An antibody Fv against a muconolactone isomerase domain protein

An arginine on a target helix stood out in this site, met by acidic side chains from both chains of the starting antibody Fv. The target was a muconolactone isomerase domain-containing protein from a Sphingobacteriaceae bacterium. Nothing here was measured experimentally; structures and binding effects alike were computed predictions.

Target sequence: MKDVFMIHFTLPEHFNSEMWDVIPAQRVVVNELLEKRVILNYSLDMDRRNLWGFMEGKDMAEINSIIRSFPIMKFVTVRIHELAFYDTAPVGLPELILN

Starting Fv: VH: EVKLEESGGGLVQPGGSMKLSCAASGFTFEDFSMDWVRQSPEKGLEWVAEILGINQENAIHYAESVKGRFTVSRDDSKSSVYLQMNSLRAEDTGIYYCSGLTFSYWGQGTLVTVSA VL: QVVLTQSPGIMSASPGEKVTITCSASSSVYFMYWFQQKPGTSPKLWIYSTSNLASGVPARFRGSGSGTSYSLTISRMEAEDAATYYCQQLDSDPITFGGGTKLEIK

The two are predicted to dock like this:
Amino acid sequence: MKDVFMIHFTLPEHFNSEMWDVIPAQRVVVNELLEKRVILNYSLDMDRRNLWGFMEGKDMAEINSIIRSFPIMKFVTVRIHELAFYDTAPVGLPELILN
Amino acid sequence: EVKLEESGGGLVQPGGSMKLSCAASGFTFEDFSMDWVRQSPEKGLEWVAEILGINQENAIHYAESVKGRFTVSRDDSKSSVYLQMNSLRAEDTGIYYCSGLTFSYWGQGTLVTVSA
Amino acid sequence: QVVLTQSPGIMSASPGEKVTITCSASSSVYFMYWFQQKPGTSPKLWIYSTSNLASGVPARFRGSGSGTSYSLTISRMEAEDAATYYCQQLDSDPITFGGGTKLEIK
Repeated sequence: MKDVFMIHFTLPEHFNSEMWDVIPAQRVVVNELLEKRVILNYSLDMDRRNLWGFMEGKDMAEINSIIRSFPIMKFVTVRIHELAFYDTAPVGLPELILN
Repeated sequence: EVKLEESGGGLVQPGGSMKLSCAASGFTFEDFSMDWVRQSPEKGLEWVAEILGINQENAIHYAESVKGRFTVSRDDSKSSVYLQMNSLRAEDTGIYYCSGLTFSYWGQGTLVTVSA
Repeated sequence: QVVLTQSPGIMSASPGEKVTITCSASSSVYFMYWFQQKPGTSPKLWIYSTSNLASGVPARFRGSGSGTSYSLTISRMEAEDAATYYCQQLDSDPITFGGGTKLEIK
């Protein structure tokens, strides 16, 4: 049985060159996990201070194992919250445009 | 300028105990996990234990081969992590490294020799 | 536990030769990590998240793979690349390393 976890990454106010250097690698890691539906969604606020991810996992230990592979981990702090429920708006199918 | 320095290794008899220390500097220590990894000629690199940062409630994990015999702990006020090793066996012989920031930095290691 | 099997255990390469070291996982993992170690020194993170070079690693190194099959490639061997290379997975506990590949210069 898999639960959903909300992960809050607090980003530094100013990115140093090392932080900037890992951003492409972070994008690749996140895209892989999005494709596998391990990450359900991923968002960043406009000030680039707060990064949120919602992830499926069986427990806190699994979530910690996955996020320790994120390239940004040495530059951010993280808090993880196990969710009592996770509801999203229904995803609509693309309308058929063929006539 | 991240630095990690292990200490406390030496010679110990089977069944004995030893405590290793790792002093860290150059990063906000309490926010990050710390790991112990050992190395021997027979087994190569072998992960031993980890202790997570404060935001993960300092959760602890051990390799099966050391569970029940080894205890990892940290003292964030001293930027230090420790490995208490009890009931030592010959197969525990090796160089013990501490590692931080997801294995990005390693100390120079401290040798533990378990021999009659 | 995810068992990582490296191949070959030992190999030699001449300067300029292409080198490939493989790491096979007993079950699928998301990412592979690689470490370089020279005698008398501690391991150094070399490649993280399968394909990203750690800081200061020469561009001749490349990491690749997915699922259960991963590799580290050196496009042109140099003398300084002689070392032992270890793969590692972090996806699941316990964290595990491969047995190492000792790369020697001819």

Numbering runs sequentially along each chain rather than by an antibody scheme. Binder residues are labelled heavy or light, and the residues they contact belong to the target.

At the start, that arginine, target R68, formed salt bridges with heavy E50 and light D93. The light chain also covered the helix around target A25 to K36, while the heavy chain followed a loop and strand from target K74 to R79. Each variant was made from the best design so far, called the reference, and compared with it.

The first variant was light S49H+L90F. In CDR-L2, light S49 had hydrogen-bonded to the backbone of target S69; in CDR-L3, light L90 had rested against target R68 and bonded to it through its own backbone. This form was predicted to grip the target far less tightly. It could not be placed reliably, so crowding by the larger rings was only a guess.

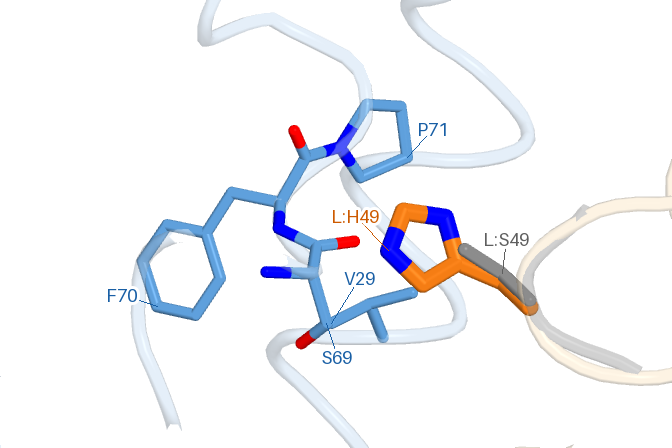
Light S49H, overlaid on the earlier pose near target V29, S69, F70 and P71, with the old side chain gray, the new one orange and target residues blue. Each close-up shows one of several predicted models, with close polar atoms joined by dashes; only those that persist from model to model count as bonds in the text.

Heavy E50Q + light D91Q neutralized the CDR-H2 glutamate paired with target R68 and a CDR-L3 aspartate that grazed target S65. Relative to the reference, the pair weakened the predicted association. No dependable structure emerged. Losing a countercharge for R68 was a plausible cause, though neither mutation was tested alone.

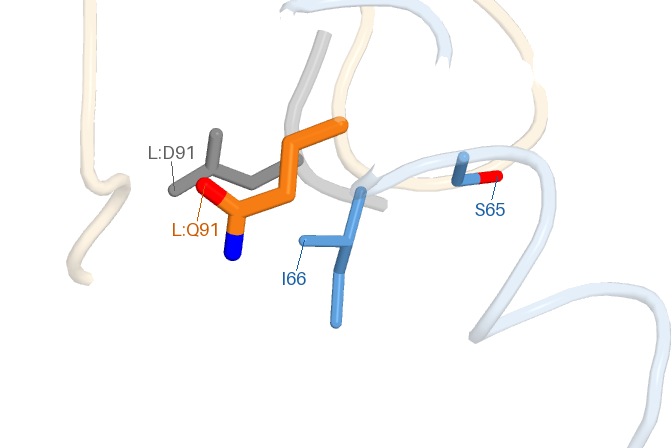
Light D91Q beside target S65 and I66.

Heavy D31K reversed the charge of a CDR-H1 residue lying against target T77. It was predicted to leave the Fv a much poorer binder, with an uncertain binding mode. The lysine may have been repelled by this basic stretch of the target, which includes K74 and R79.

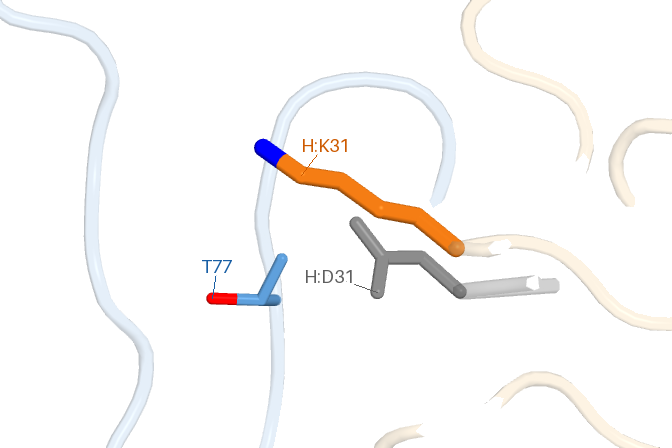
Heavy D31K beside target T77.

Heavy F32R + light S49V replaced a CDR-H1 ring resting on target K74 and the serine bonded to the backbone of target S69. With these mutations, the modelled interaction was stronger, and the variant became the reference. The arginine hydrogen-bonded to the backbone of target V76, and the valine settled against target V29 and P71. Light D93 gained a bond to target S65, while light F31 left target L33. Either mutation could have helped: arginine can reach exposed backbone carbonyls, and a compact valine suits a nonpolar patch.

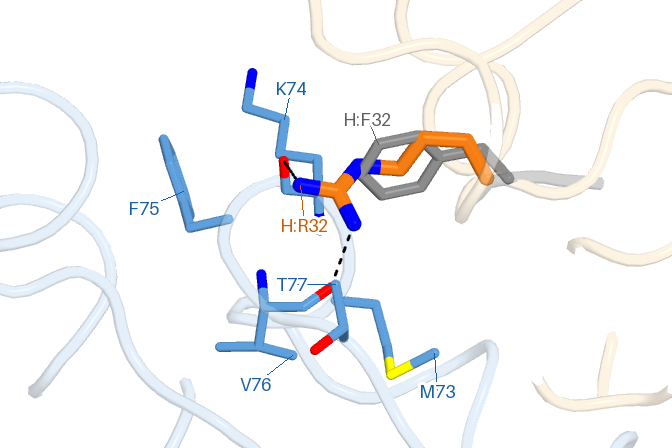
Heavy F32R along target M73 to T77.

Heavy N55G removed a CDR-H2 side chain that had touched and hydrogen-bonded to target R79. This variant was a better predicted binder and was carried forward. Glycine only skimmed the strand, but neighbouring heavy Q56 exchanged its bond to the backbone of target V78 for one to target N64, and lay against both residues. Glycine's small size and flexibility probably let the loop seat that glutamine better.

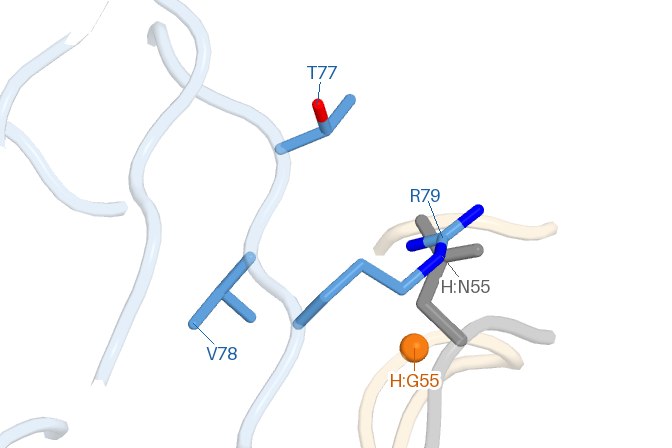
Heavy N55G near target T77, V78 and R79.

Heavy L101Y + light Y30M changed a CDR-H3 leucine on target K74 and a CDR-L1 tyrosine on target L33 and K36. The computed stability of the complex was about the same, so the reference stayed. The new tyrosine still met K74, and methionine covered target E32, L33 and K36. Heavy Y105 gained a hydrogen bond to K74, but heavy E50 lost its salt bridge and light V49 left target P71. Gains and losses may have cancelled.

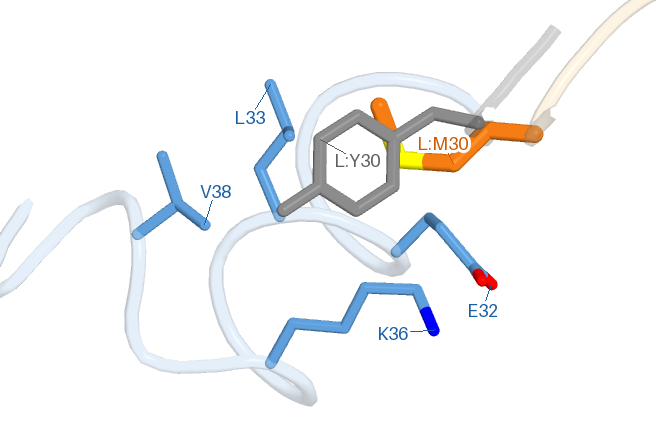
Light Y30M among target E32, L33, K36 and V38.

Next came heavy R32L+Q56D. In the reference, the arginine bonded to the backbone of target M73 and V76 and leaned on K74, while the glutamine engaged target N64 and V78. This form was expected to hold the target far less tightly, and it yielded no trustworthy structure. Neither leucine nor a charged aspartate has a side-chain hydrogen-bond donor, so either could have removed an anchor.

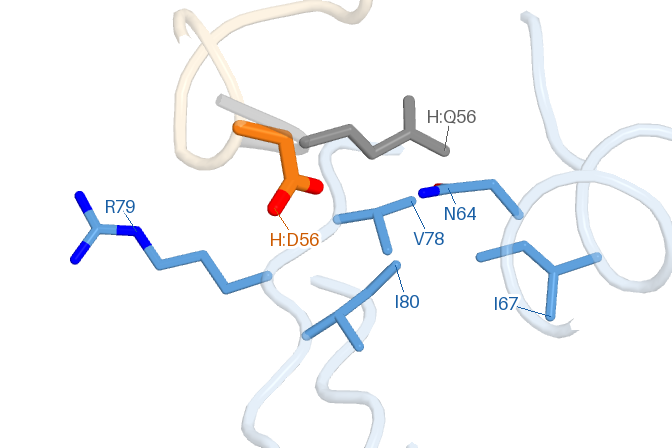
Heavy Q56D with target N64, I67 and V78 to I80.

Heavy L52E+T102S altered a CDR-H2 leucine against target N64 and a CDR-H3 threonine in faint contact with target R68 and M73. The pair greatly weakened the modelled association. Glutamate hydrogen-bonded to N64, and heavy Q56 went back to the backbone of target V78. Target R68 gained heavy D35 and F103 as partners but lost its bond to light L90. The glutamate may have displaced a better partner for N64, while paying to shed water from its charge.

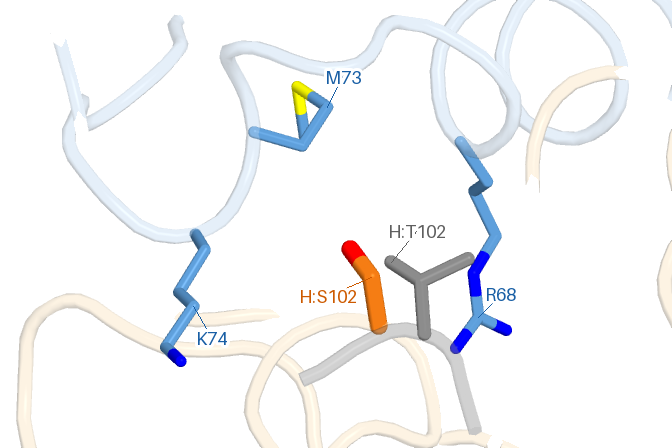
Heavy T102S near target R68, M73 and K74.

Heavy D31T+G55D changed the aspartate on target T77 and the glycine skimming target V78 to I80. It was predicted to make the Fv a poorer binder. Threonine kept the T77 contact and the new aspartate formed a salt bridge with target R79, yet heavy Q56 again lost target N64. The bridge apparently did not repay that rearrangement, the loss of charge at heavy 31, or both.

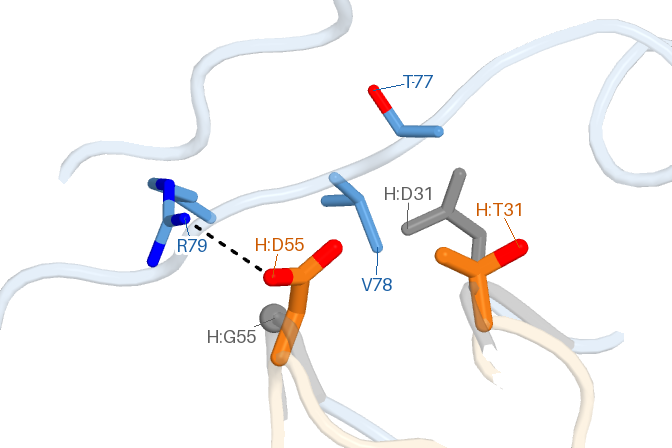
Heavy D31T+G55D along target T77, V78 and R79.

Heavy L101W + light D93S enlarged the leucine on target K74 and removed the CDR-L3 acid that bonded to target S65 and R68. The resulting interaction was computed to be weaker than that of the reference. Tryptophan stayed on K74, while serine rested against target A61. Although R68 picked up a salt bridge with heavy D35, it lost its light L90 bond and light I95 packing, suggesting that the aspartate had helped position it.

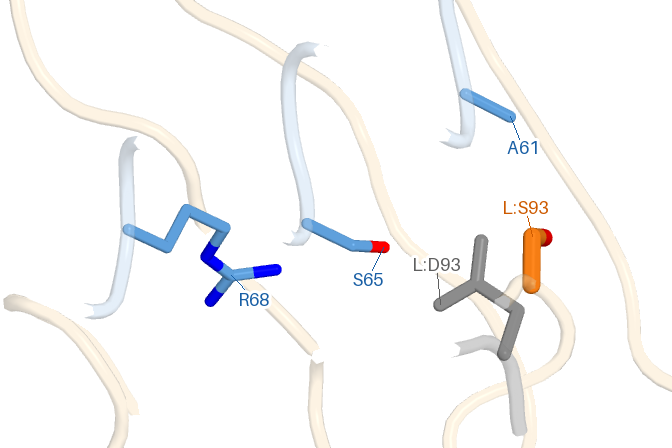
Light D93S with target A61, S65 and R68.

Heavy S104D + light F31T replaced a CDR-H3 serine just within reach of target K74 and a CDR-L1 ring on target V29 and E32. This variant was a better binder in the prediction and became the reference. Aspartate formed a salt bridge with K74, whereas threonine found no lasting contact. Heavy T102 took over from heavy L101 against K74, and heavy G55 made a main-chain hydrogen bond with target I80. The charge pair seemed the likelier source of the gain, though it was not isolated.

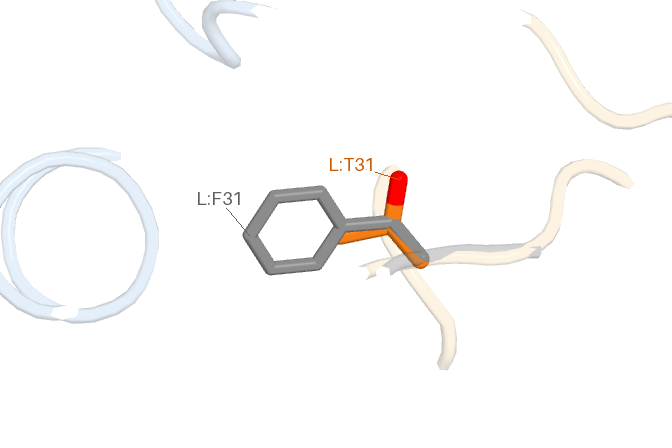
Light F31T, with the old binder overlaid on the new pose and no target residue near enough to draw.

Heavy I54V+G55L changed a CDR-H2 isoleucine that brushed target R79 and the glycine now bonded to target I80. The predicted outcome was a greatly destabilized complex. Valine made no persistent contact, and leucine lay on R79 without the I80 bond. Hydrogen bonds also disappeared between heavy Q56 and target N64, light Y30 and target E32, and light Y48 and target D21. Bulk at heavy 55 may have shifted the whole Fv.

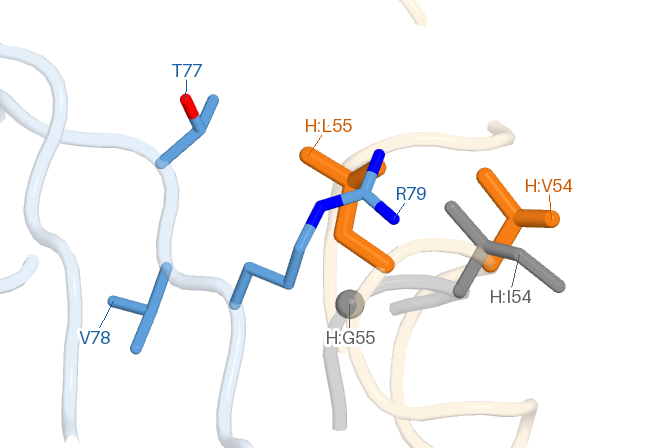
Heavy I54V+G55L near target T77, V78 and R79.

Light D93P changed only the aspartate that held target S65 and R68. This form was predicted to grip less tightly. Proline scarcely reached S65, and R68 lost both that salt bridge and its bonds to the backbone of light L90 and S92. Proline may have distorted the loop, but the similar result in the serine variant pointed to the missing carboxylate.

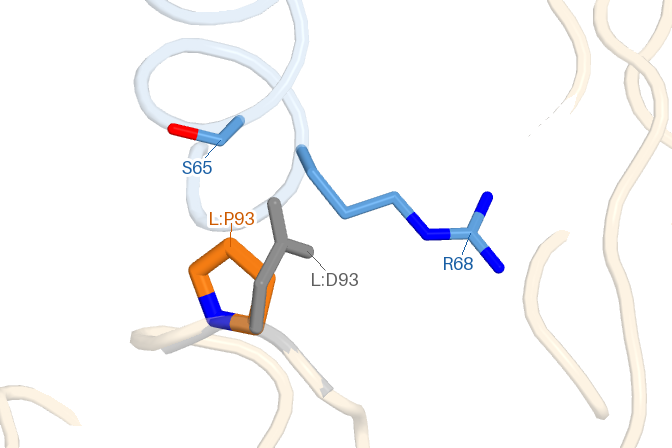
Light D93P beside target S65 and R68.

Heavy G55A + light Y30I added a methyl group at the glycine bonded to target I80 and replaced a tyrosine that lay on target V29 and E32, hydrogen-bonding to the latter. The computed association was much weaker. Isoleucine kept the packing without the bond, alanine touched target R79, and heavy Q56 lost its hold on target N64 and I80. Even a methyl group may have been too much at heavy 55, although the tyrosine's loss could also have mattered.

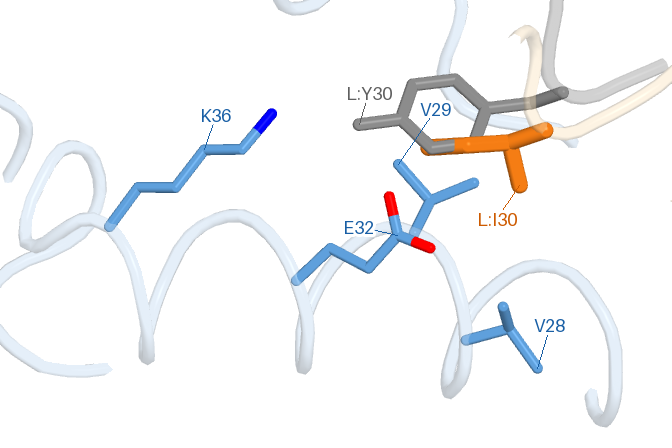
Light Y30I with target V28, V29, E32 and K36.

Light T31F+N52F restored the ring where threonine had lacked a steady partner and replaced a CDR-L2 asparagine lying against target D21. It was predicted to make the Fv a better binder and became the reference. Light F31 returned to target V29 and E32, and light F52 covered target P24, A25 and V28. Heavy R32 regained its bond to the backbone of target M73, while heavy G55 lost its I80 bond, which thus appeared dispensable. Burying more of the helix's nonpolar face probably helped, though the share of each ring was unknown.

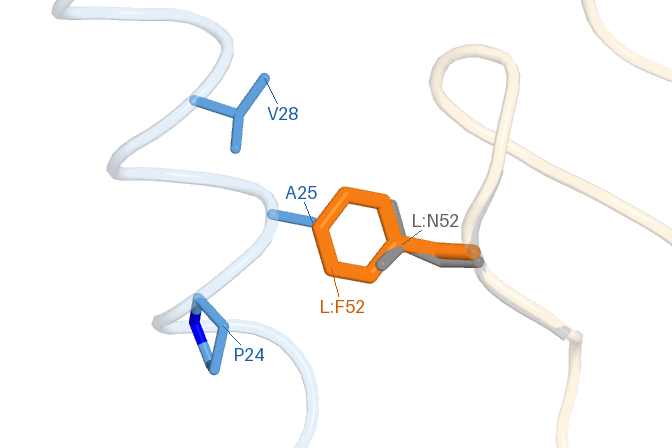
Light N52F near target P24, A25 and V28, with the old binder overlaid on the new pose.

That variant was the best overall, predicted to bind far better than the start and modelled with a confident interface. It carried heavy F32R+N55G+S104D and light S49V+N52F.

Final Fv: VH: EVKLEESGGGLVQPGGSMKLSCAASGFTFEDRSMDWVRQSPEKGLEWVAEILGIGQENAIHYAESVKGRFTVSRDDSKSSVYLQMNSLRAEDTGIYYCSGLTFDYWGQGTLVTVSA VL: QVVLTQSPGIMSASPGEKVTITCSASSSVYFMYWFQQKPGTSPKLWIYVTSFLASGVPARFRGSGSGTSYSLTISRMEAEDAATYYCQQLDSDPITFGGGTKLEIK

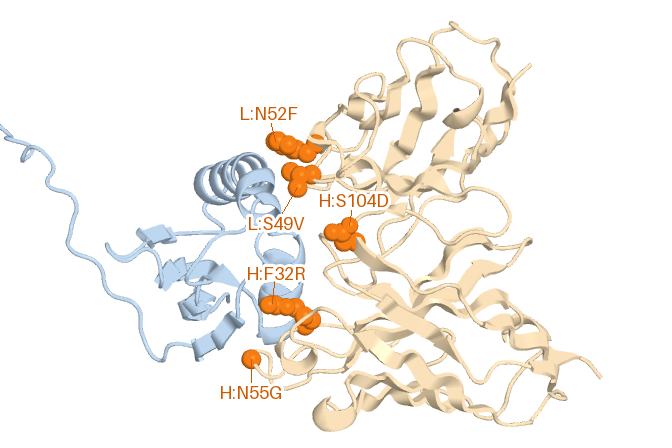
The final complex, with the target pale blue, the binder pale orange and side chains that differ from the start as orange spheres.

Taken together, the predictions favored acids facing the target's basic residues: heavy E50 and light D93 for target R68, supported by light L90 and I95, and heavy D104 for target K74. They favored long hydrogen-bond donors at heavy 32, for the backbone of target M73 and V76, and at heavy 56, for target N64, with glycine at heavy 55 beside it. Along the helix from target P24 to L33, they favored nonpolar and aromatic side chains at light 30, 31, 48, 49 and 52.

Single mutations argued against lysine at heavy 31, asparagine at heavy 55 and proline at light 93. Paired mutations argued, less directly, against the other side chains tried at heavy 55, acids at heavy 52 or 56, rings at light 49 and 90, and neutralizing the partners of target R68. Direct contact with target R79 was not rewarded in any of these comparisons; the predictions preferred leaving room there.